Side-chain changes in a nanobody against a bacterial lipocalin-like protein

Target, a lipocalin-like domain-containing protein: MITAEDVHGTWRLTAVRAVDASGAPLPDPYGPVPMGRLVLRPDGRMIAMVSDGRTALPPGAVRAYASYCGNYVVEDATLKTLVDAAHLPSMVGTIAVRRLELHDGELSLLPPRQPDGRQHDLRWERAGPA

Starting nanobody: QVQLVESGGGLVQAGGSLRLSCAASGFTLSDYSVHWYRQAPGKEREWVAAIRSGDDRTHYADSVKGRFTISRDNAKNTVYLQMNSLKPEDTAVYYCNVAILTPSRKLYNYWGQGTQVTVSA

In silico complex, binder last:
């Protein structure tokens, strides 16, 4: 069972994948070069930021971006954060829920499926010495 | 012992107004952000409005901006949702929601039982 101690530290975003309700691959939600950081402190504070990392976007495109922070716990292989700041004001004061999977040093964060059945998978590796 | 109770729903004609109440017991509501959600039959629950703890800053879904106002009365431990210029599309069960992290590091997500709002053409 994954614990908070297993995931403490700083993580660098390596990929964000998506599948539809049937499990078929969808275009990557943050483009071919996602970038981001996830920090999970032992004192129970966390911050996450994820962005499309391309230097230039196609004309008319809006850069995909998400961020939030708050106090977290890990229960039943699930990261739960009581959000106190976020890119979307509707998140503040809610519990952000992400299922955790850890495999060969790669951390996956899986948000709940969207209403249309889409599932995102945010993949992270430990960042080197900061 | 923690409880949220919504009230003030009912049947109203399009263009009318209603004020919903969310009364809290077992905790001090002003310490927490409070959210209103709604759920129409056969649809997913939808966020409507929020009032933040501390500074009472308010936020609204685009579909209700300019028509709905969320407010807090700390003396009554109650949050309100004033709904003006109601449309048939506003028909739903309305819920208030508070998330609480205890000193023992337990997360609780409290919902009321909901109050029905029906807007007729």

Residues are numbered sequentially along each chain, not by an antibody scheme. The target site spans strand residues from Asn71 to Glu75, Lys80 to Leu82 and Gly93 to Ile95, along with helical Pro89 and Ser90 and loop residue Val92.

At the start, the nanobody's CDR3 lies against the strands. Its CDR1 His35 hydrogen-bonds to the backbone of target Val92, while CDR2 His59 and framework Trp47 rest on the helix. All structures and shifts in binding here come from computation, not measurement. Each mutant of the nanobody is made from and compared with the reference, the best design so far.

Mutant 1. Arg52Gly/Arg105Gly is predicted to destabilize the complex severely. In the reference, CDR2 Arg52 only grazes target Val92, whereas CDR3 Arg105 hydrogen-bonds to the backbone of target Tyr72 and lies against Val73. The mutant has no reliable docked model. Glycine removes both side chains, and Arg105 seems the costlier loss.

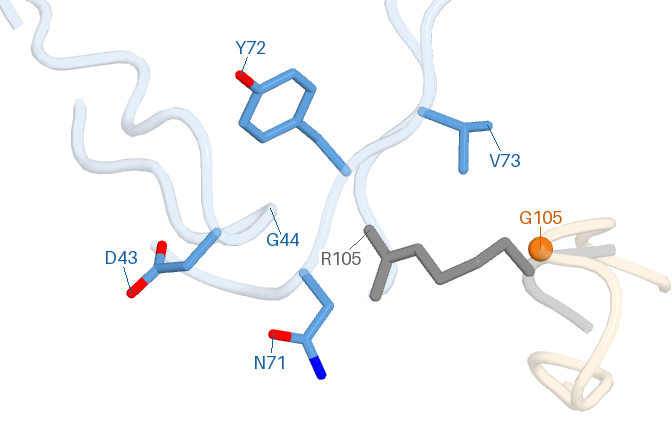
Arg105Gly near target Asn71, Tyr72 and Val73, with the old side chain gray, the new residue orange and the target blue. Dashes in these pictures mark polar contacts in a single prediction; some don't hold up in repeat predictions, and the text doesn't count them.

Mutant 2. Leu107Ile/Asn109Asp is expected to leave affinity about unchanged. In CDR3, Ile107 keeps leucine's contacts with target Lys80 and Ile95 and adds Val73, while Asp109 sits on Ile95 as asparagine does. Both changes preserve size, which may explain the tolerance. The starting design remains the reference.

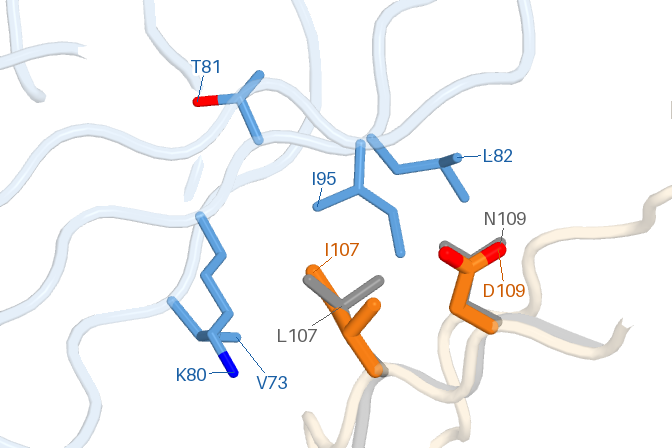
Leu107Ile/Asn109Asp beside target Val73, Lys80 and Ile95.

Mutant 3. For Arg105Tyr/Asn109Tyr, binding is predicted to be greatly impaired. Rigid rings replace the arginine that reaches the target backbone and the small amide on target Ile95. No dependable arrangement emerges, so lost hydrogen bonding and crowding are both only possibilities.

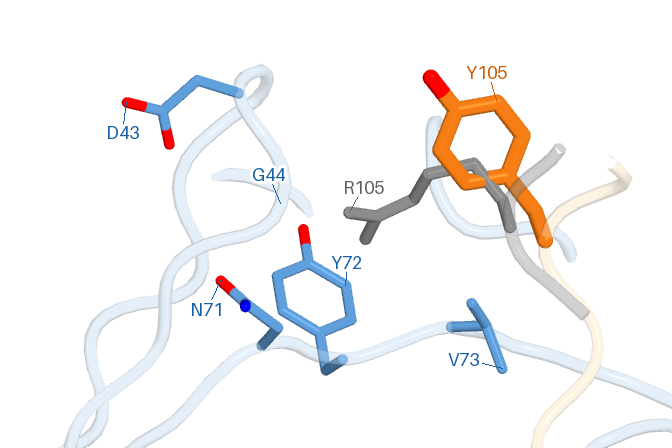
Arg105Tyr beside target Asn71, Tyr72 and Val73.

Mutant 4. Arg52Val/Ala99Trp is expected to reduce affinity. Val52 settles against target Val92, and Trp99 in CDR3 adds target Leu82 to alanine's contact with Ile95. Elsewhere, framework Glu44 leaves target Pro115 and the binder's Asn109 leaves Ile95. The bulky indole may gain local contact by displacing the rest of the nanobody.

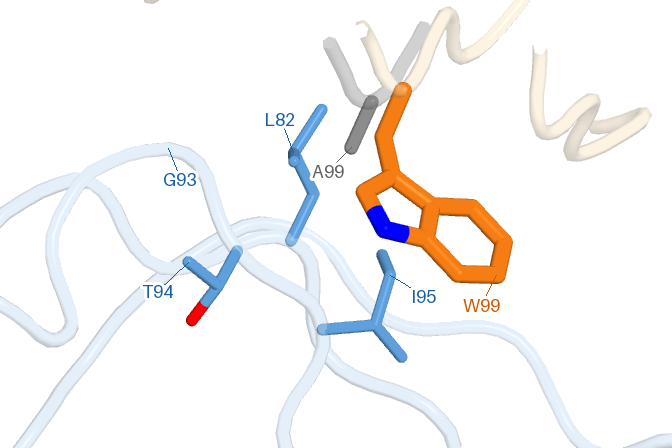
Ala99Trp beside target Leu82 and Ile95.

Mutant 5. Arg105Tyr/Leu107Gly/Asn109Glu is predicted to impair binding sharply, and its placement on the target is uncertain. Besides giving up the arginine, it strips away the leucine that covers target Lys80 and Ile95 and puts a charge where Asn109 meets Ile95. Their individual effects cannot be separated.

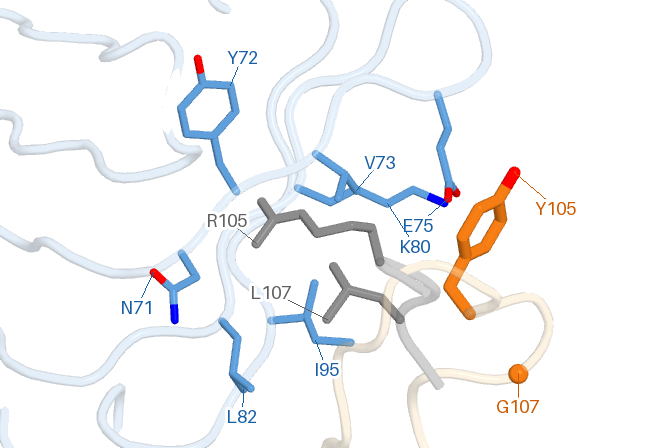
Arg105Tyr/Leu107Gly laid onto the reference pose, near target Tyr72, Val73, Lys80 and Ile95.

Mutant 6. With Ser33Phe/Arg105Tyr, the complex is predicted to be strongly destabilized. Ser33 in CDR1 just brushes target Val92 and Gly93, and a phenyl ring may not fit there. No trustworthy model shows this, however, and losing Arg105 could suffice.

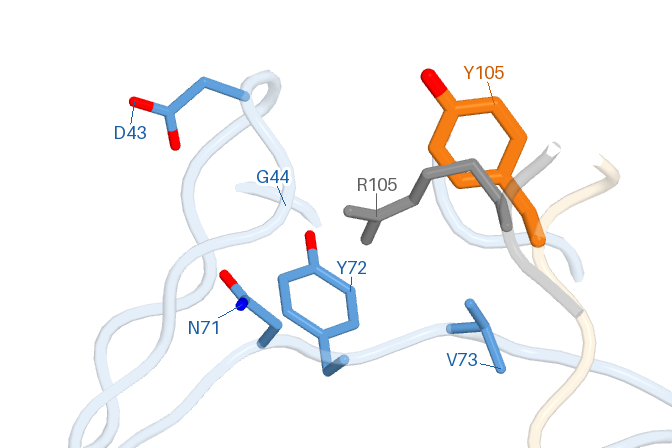
Arg105Tyr near target Tyr72 and Val73.

Mutant 7. Arg52Met/Ala99Asp is expected to reduce affinity greatly, although Arg105 remains. The mutant cannot be placed with confidence. Since Arg52 has little contact to lose, suspicion falls on Asp99, which would press a carboxylate against the hydrophobic target Ile95.

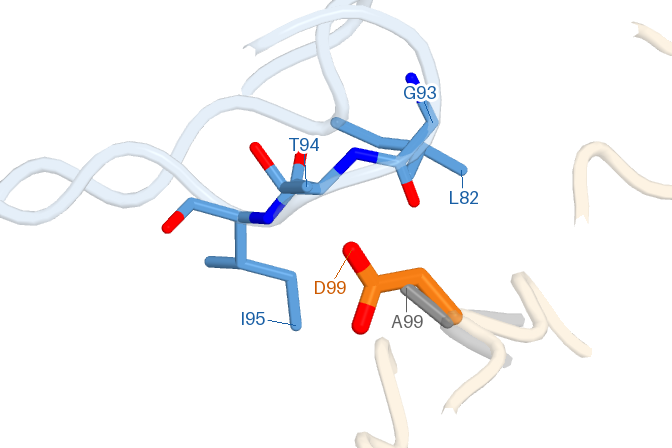
Ala99Asp laid onto the reference pose, near target Leu82 and Ile95.

Mutant 8. Arg105Tyr/Leu107Tyr is predicted to impair binding severely, again without a credible docked structure. Tyr107 would bring a ring and a hydroxyl to leucine's place on target Lys80 and Ile95. Every mutant carrying Tyr105 fares similarly, so this says little about rings at 107.

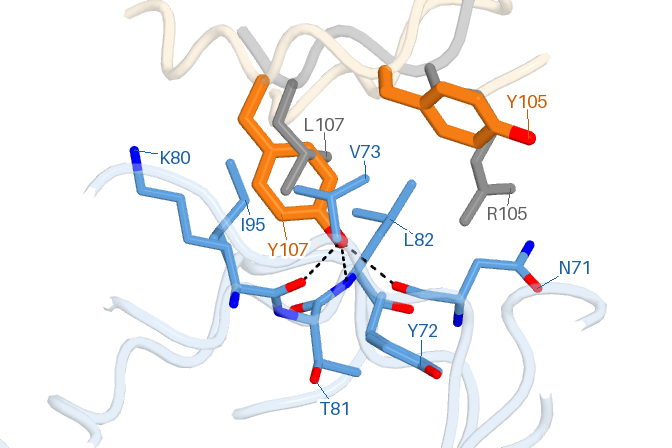
Leu107Tyr/Arg105Tyr beside target Tyr72, Val73, Lys80 and Ile95.

Mutant 9. Ile100Leu/Leu101Glu is predicted to stabilize the complex. In CDR3, Leu101 merely lies against target Asn71, whereas glutamate hydrogen-bonds to it, a natural pairing of carboxylate and amide. Residue 100 skims target Leu82 either way. The binder's Lys106 gains a salt bridge to target Glu75 and Leu107 reaches Thr81, although Arg105 loses Val73 and Asn109 loses Ile95. The new polar pairs plausibly outweigh these losses. This mutant becomes the reference.

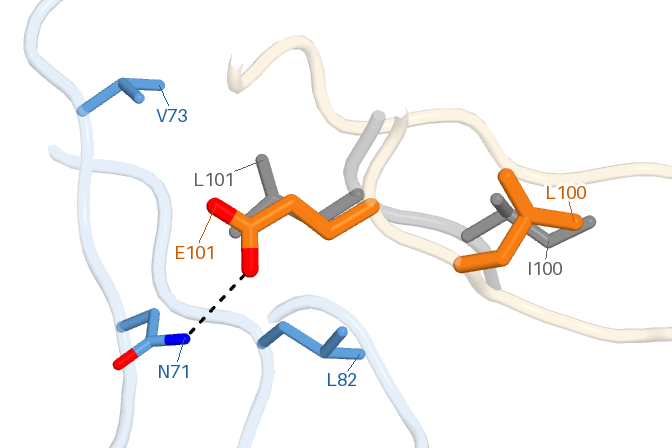
Leu101Glu/Ile100Leu beside target Asn71 and Leu82.

Mutant 10. Ser33Pro/Arg52Tyr/Leu107Phe is expected to enhance affinity. Pro33 fits against target Val92 and Gly93, which serine hardly meets. Tyr52 covers Val92 and hydrogen-bonds to the backbone of target Pro89. Phe107 retains leucine's contacts with target Val73, Lys80, Thr81, Leu82 and Ile95 and extends to Asn71 and Tyr72.

Meanwhile, the binder's His35 gains target Ser90 and Arg105 regains Val73, but Ala99 loses Thr94 and the Lys106 salt bridge opens. Fuller packing probably accounts for the gain, though no single change can be credited. All three carry forward into the new reference.

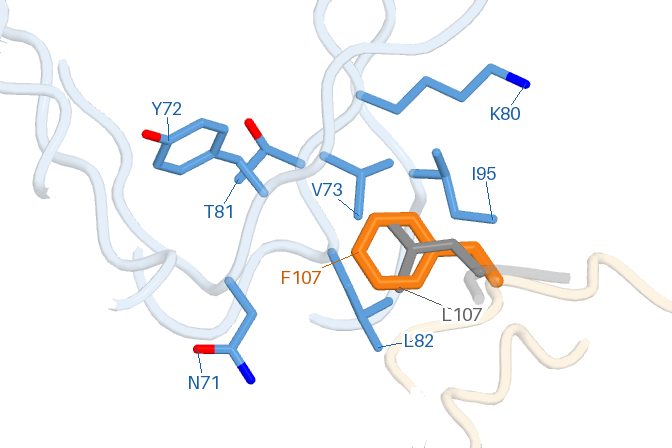
Leu107Phe among target Asn71, Tyr72, Val73, Lys80, Leu82 and Ile95.

Mutant 11. A large drop in affinity is expected for Ala99Thr/Glu101Gln/Arg105Ile. Thr99 adds a hydrogen bond to the backbone of target Gly93, Gln101 keeps the bond to Asn71, and both reach Leu82. However, Arg105 in the current reference bonds to the backbone of target Gly44 and lies on Asn71 and Val73, and isoleucine retains only Val73. The binder's Phe107 also loses target Asn71, Tyr72 and Val73, suggesting that this side of CDR3 loosens.

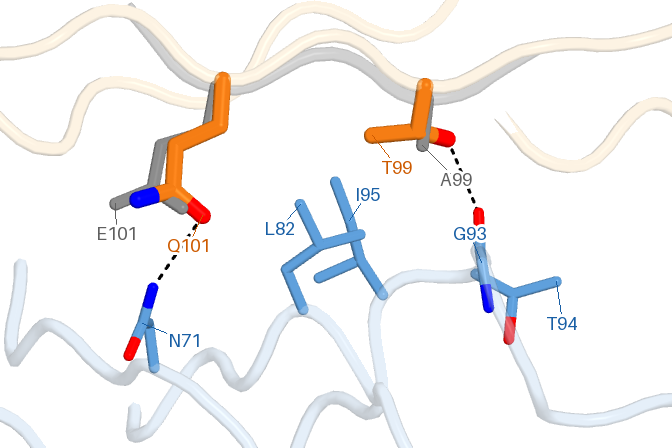
Ala99Thr/Glu101Gln near target Asn71, Leu82, Gly93 and Ile95.

Mutant 12. Pro33Phe/Arg105Ser/Phe107Trp is predicted to destabilize the complex greatly and gives no convincing bound model. Serine is probably too short to reach target Gly44. The larger rings may also crowd surfaces that Pro33 and Phe107 already cover.

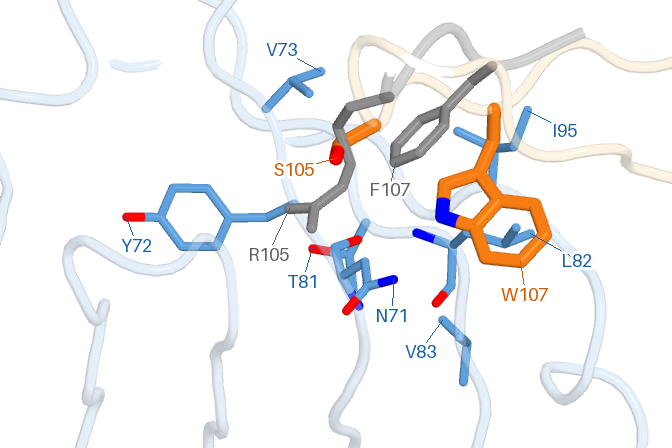
Phe107Trp/Arg105Ser laid onto the reference pose, near target Asn71, Val73, Leu82 and Ile95.

Mutant 13. Pro33Asn/Glu101Ile/Asn109Glu is predicted to impair binding substantially. Asn33 keeps target Gly93 but loses Val92. Ile101 reaches target Leu82 but cannot hydrogen-bond to Asn71, from which the binder's Phe107 also withdraws. Glu109 stays on target Ile95, so the losses at 33 and 101 are the likelier causes.

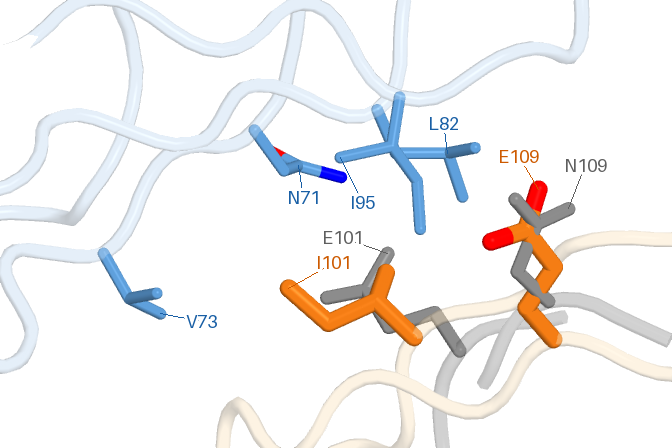
Glu101Ile/Asn109Glu near target Asn71, Leu82 and Ile95.

Mutant 14. Leu100Ile/Asn109Glu is predicted to improve binding. The restored Ile100 remains marginal to target Leu82, and Glu109 makes less contact with Ile95 than asparagine does. These contacts do not explain the gain. The mutant becomes the reference, and its result suggests that Leu100 was dispensable in mutant 9.

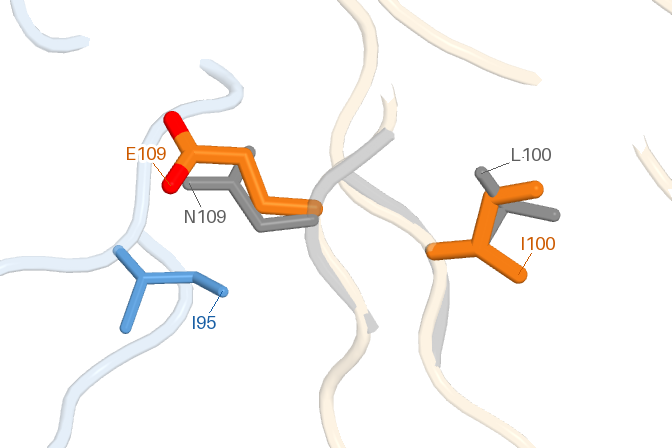
Asn109Glu/Leu100Ile with target Ile95.

Mutant 15. Tyr52Leu/Ala99Trp/Arg105Val is expected to reduce affinity drastically, with no well-defined complex. Leucine and valine cannot make the side-chain hydrogen bonds to the backbone of target Pro89 and Gly44. Tryptophan again adds bulk over target Ile95. Any of these could contribute.

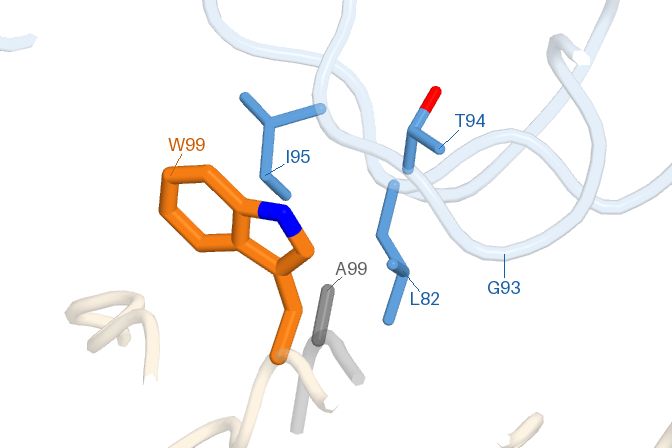
Ala99Trp near target Leu82, Gly93 and Ile95.

Mutant 16. Under Pro33Asn/Glu101Arg/Arg105Gln, the complex is predicted to be heavily destabilized. Asn33 trades packing on target Val92 for a bond to its backbone. Arg101 touches target Asn71 and Leu82 but forms no hydrogen bond to Asn71. Gln105 loses the Gly44 bond and scarcely reaches Val73. Polarity alone appears insufficient without suitable length and geometry.

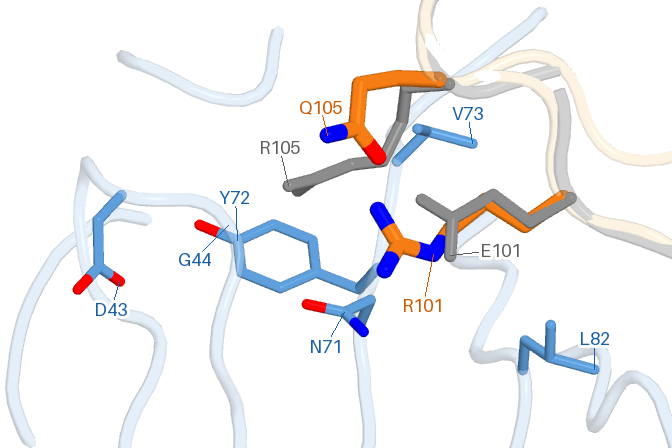
Arg105Gln/Glu101Arg near target Gly44, Asn71, Val73 and Leu82.

Mutant 17. His59Phe/Glu101Leu is predicted to impair binding. Phe59 rests on target Pro89 much as histidine does. Leu101 still touches target Asn71 but gives up the hydrogen bond, and the binder's Phe107 loses Asn71 and Tyr72. This mirrors mutant 9 and points to Glu101, although the change at 59 may contribute.

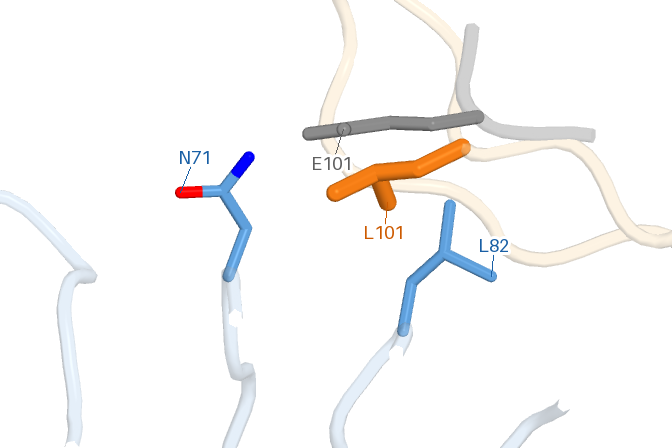
Glu101Leu beside target Asn71 and Leu82.

The best design overall is mutant 14, with predicted binding far better than at the start. It carries Ser33Pro/Arg52Tyr/Leu101Glu/Leu107Phe/Asn109Glu, and its confidently modelled interface includes the salt bridge from Lys106 to target Glu75.

Final nanobody: QVQLVESGGGLVQAGGSLRLSCAASGFTLSDYPVHWYRQAPGKEREWVAAIYSGDDRTHYADSVKGRFTISRDNAKNTVYLQMNSLKPEDTAVYYCNVAIETPSRKFYEYWGQGTQVTVSA

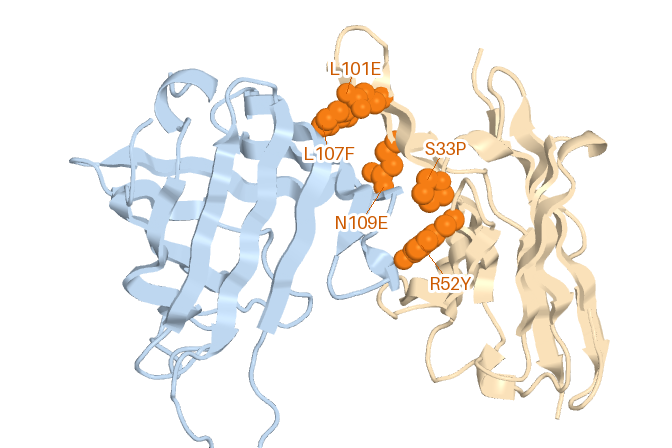
The final complex, with the target pale blue, the nanobody pale orange and side chains that differ from the start as orange spheres.

Against the target's strands, the predictions favor a CDR3 that combines hydrophobic packing with well-placed polar groups. Phe107 spreads over target Val73, Leu82, Ile95 and their neighbors, Glu101 bonds to Asn71, and the long Arg105 reaches the Gly44 backbone. Around target Pro89, Ser90 and Val92, they favor compact Pro33 and hydrogen-bonding Tyr52, supported by His35, Trp47 and His59. Glu109 accompanies a gain but has no evident contact role.

The predictions argue most consistently against replacing Arg105, since every mutant lacking it fares far worse. They also disfavor larger or charged residues in place of Ala99, hydrophobic or positive residues at 101, and phenylalanine or asparagine at 33. These preferences are inferences, because every mutant combines several changes.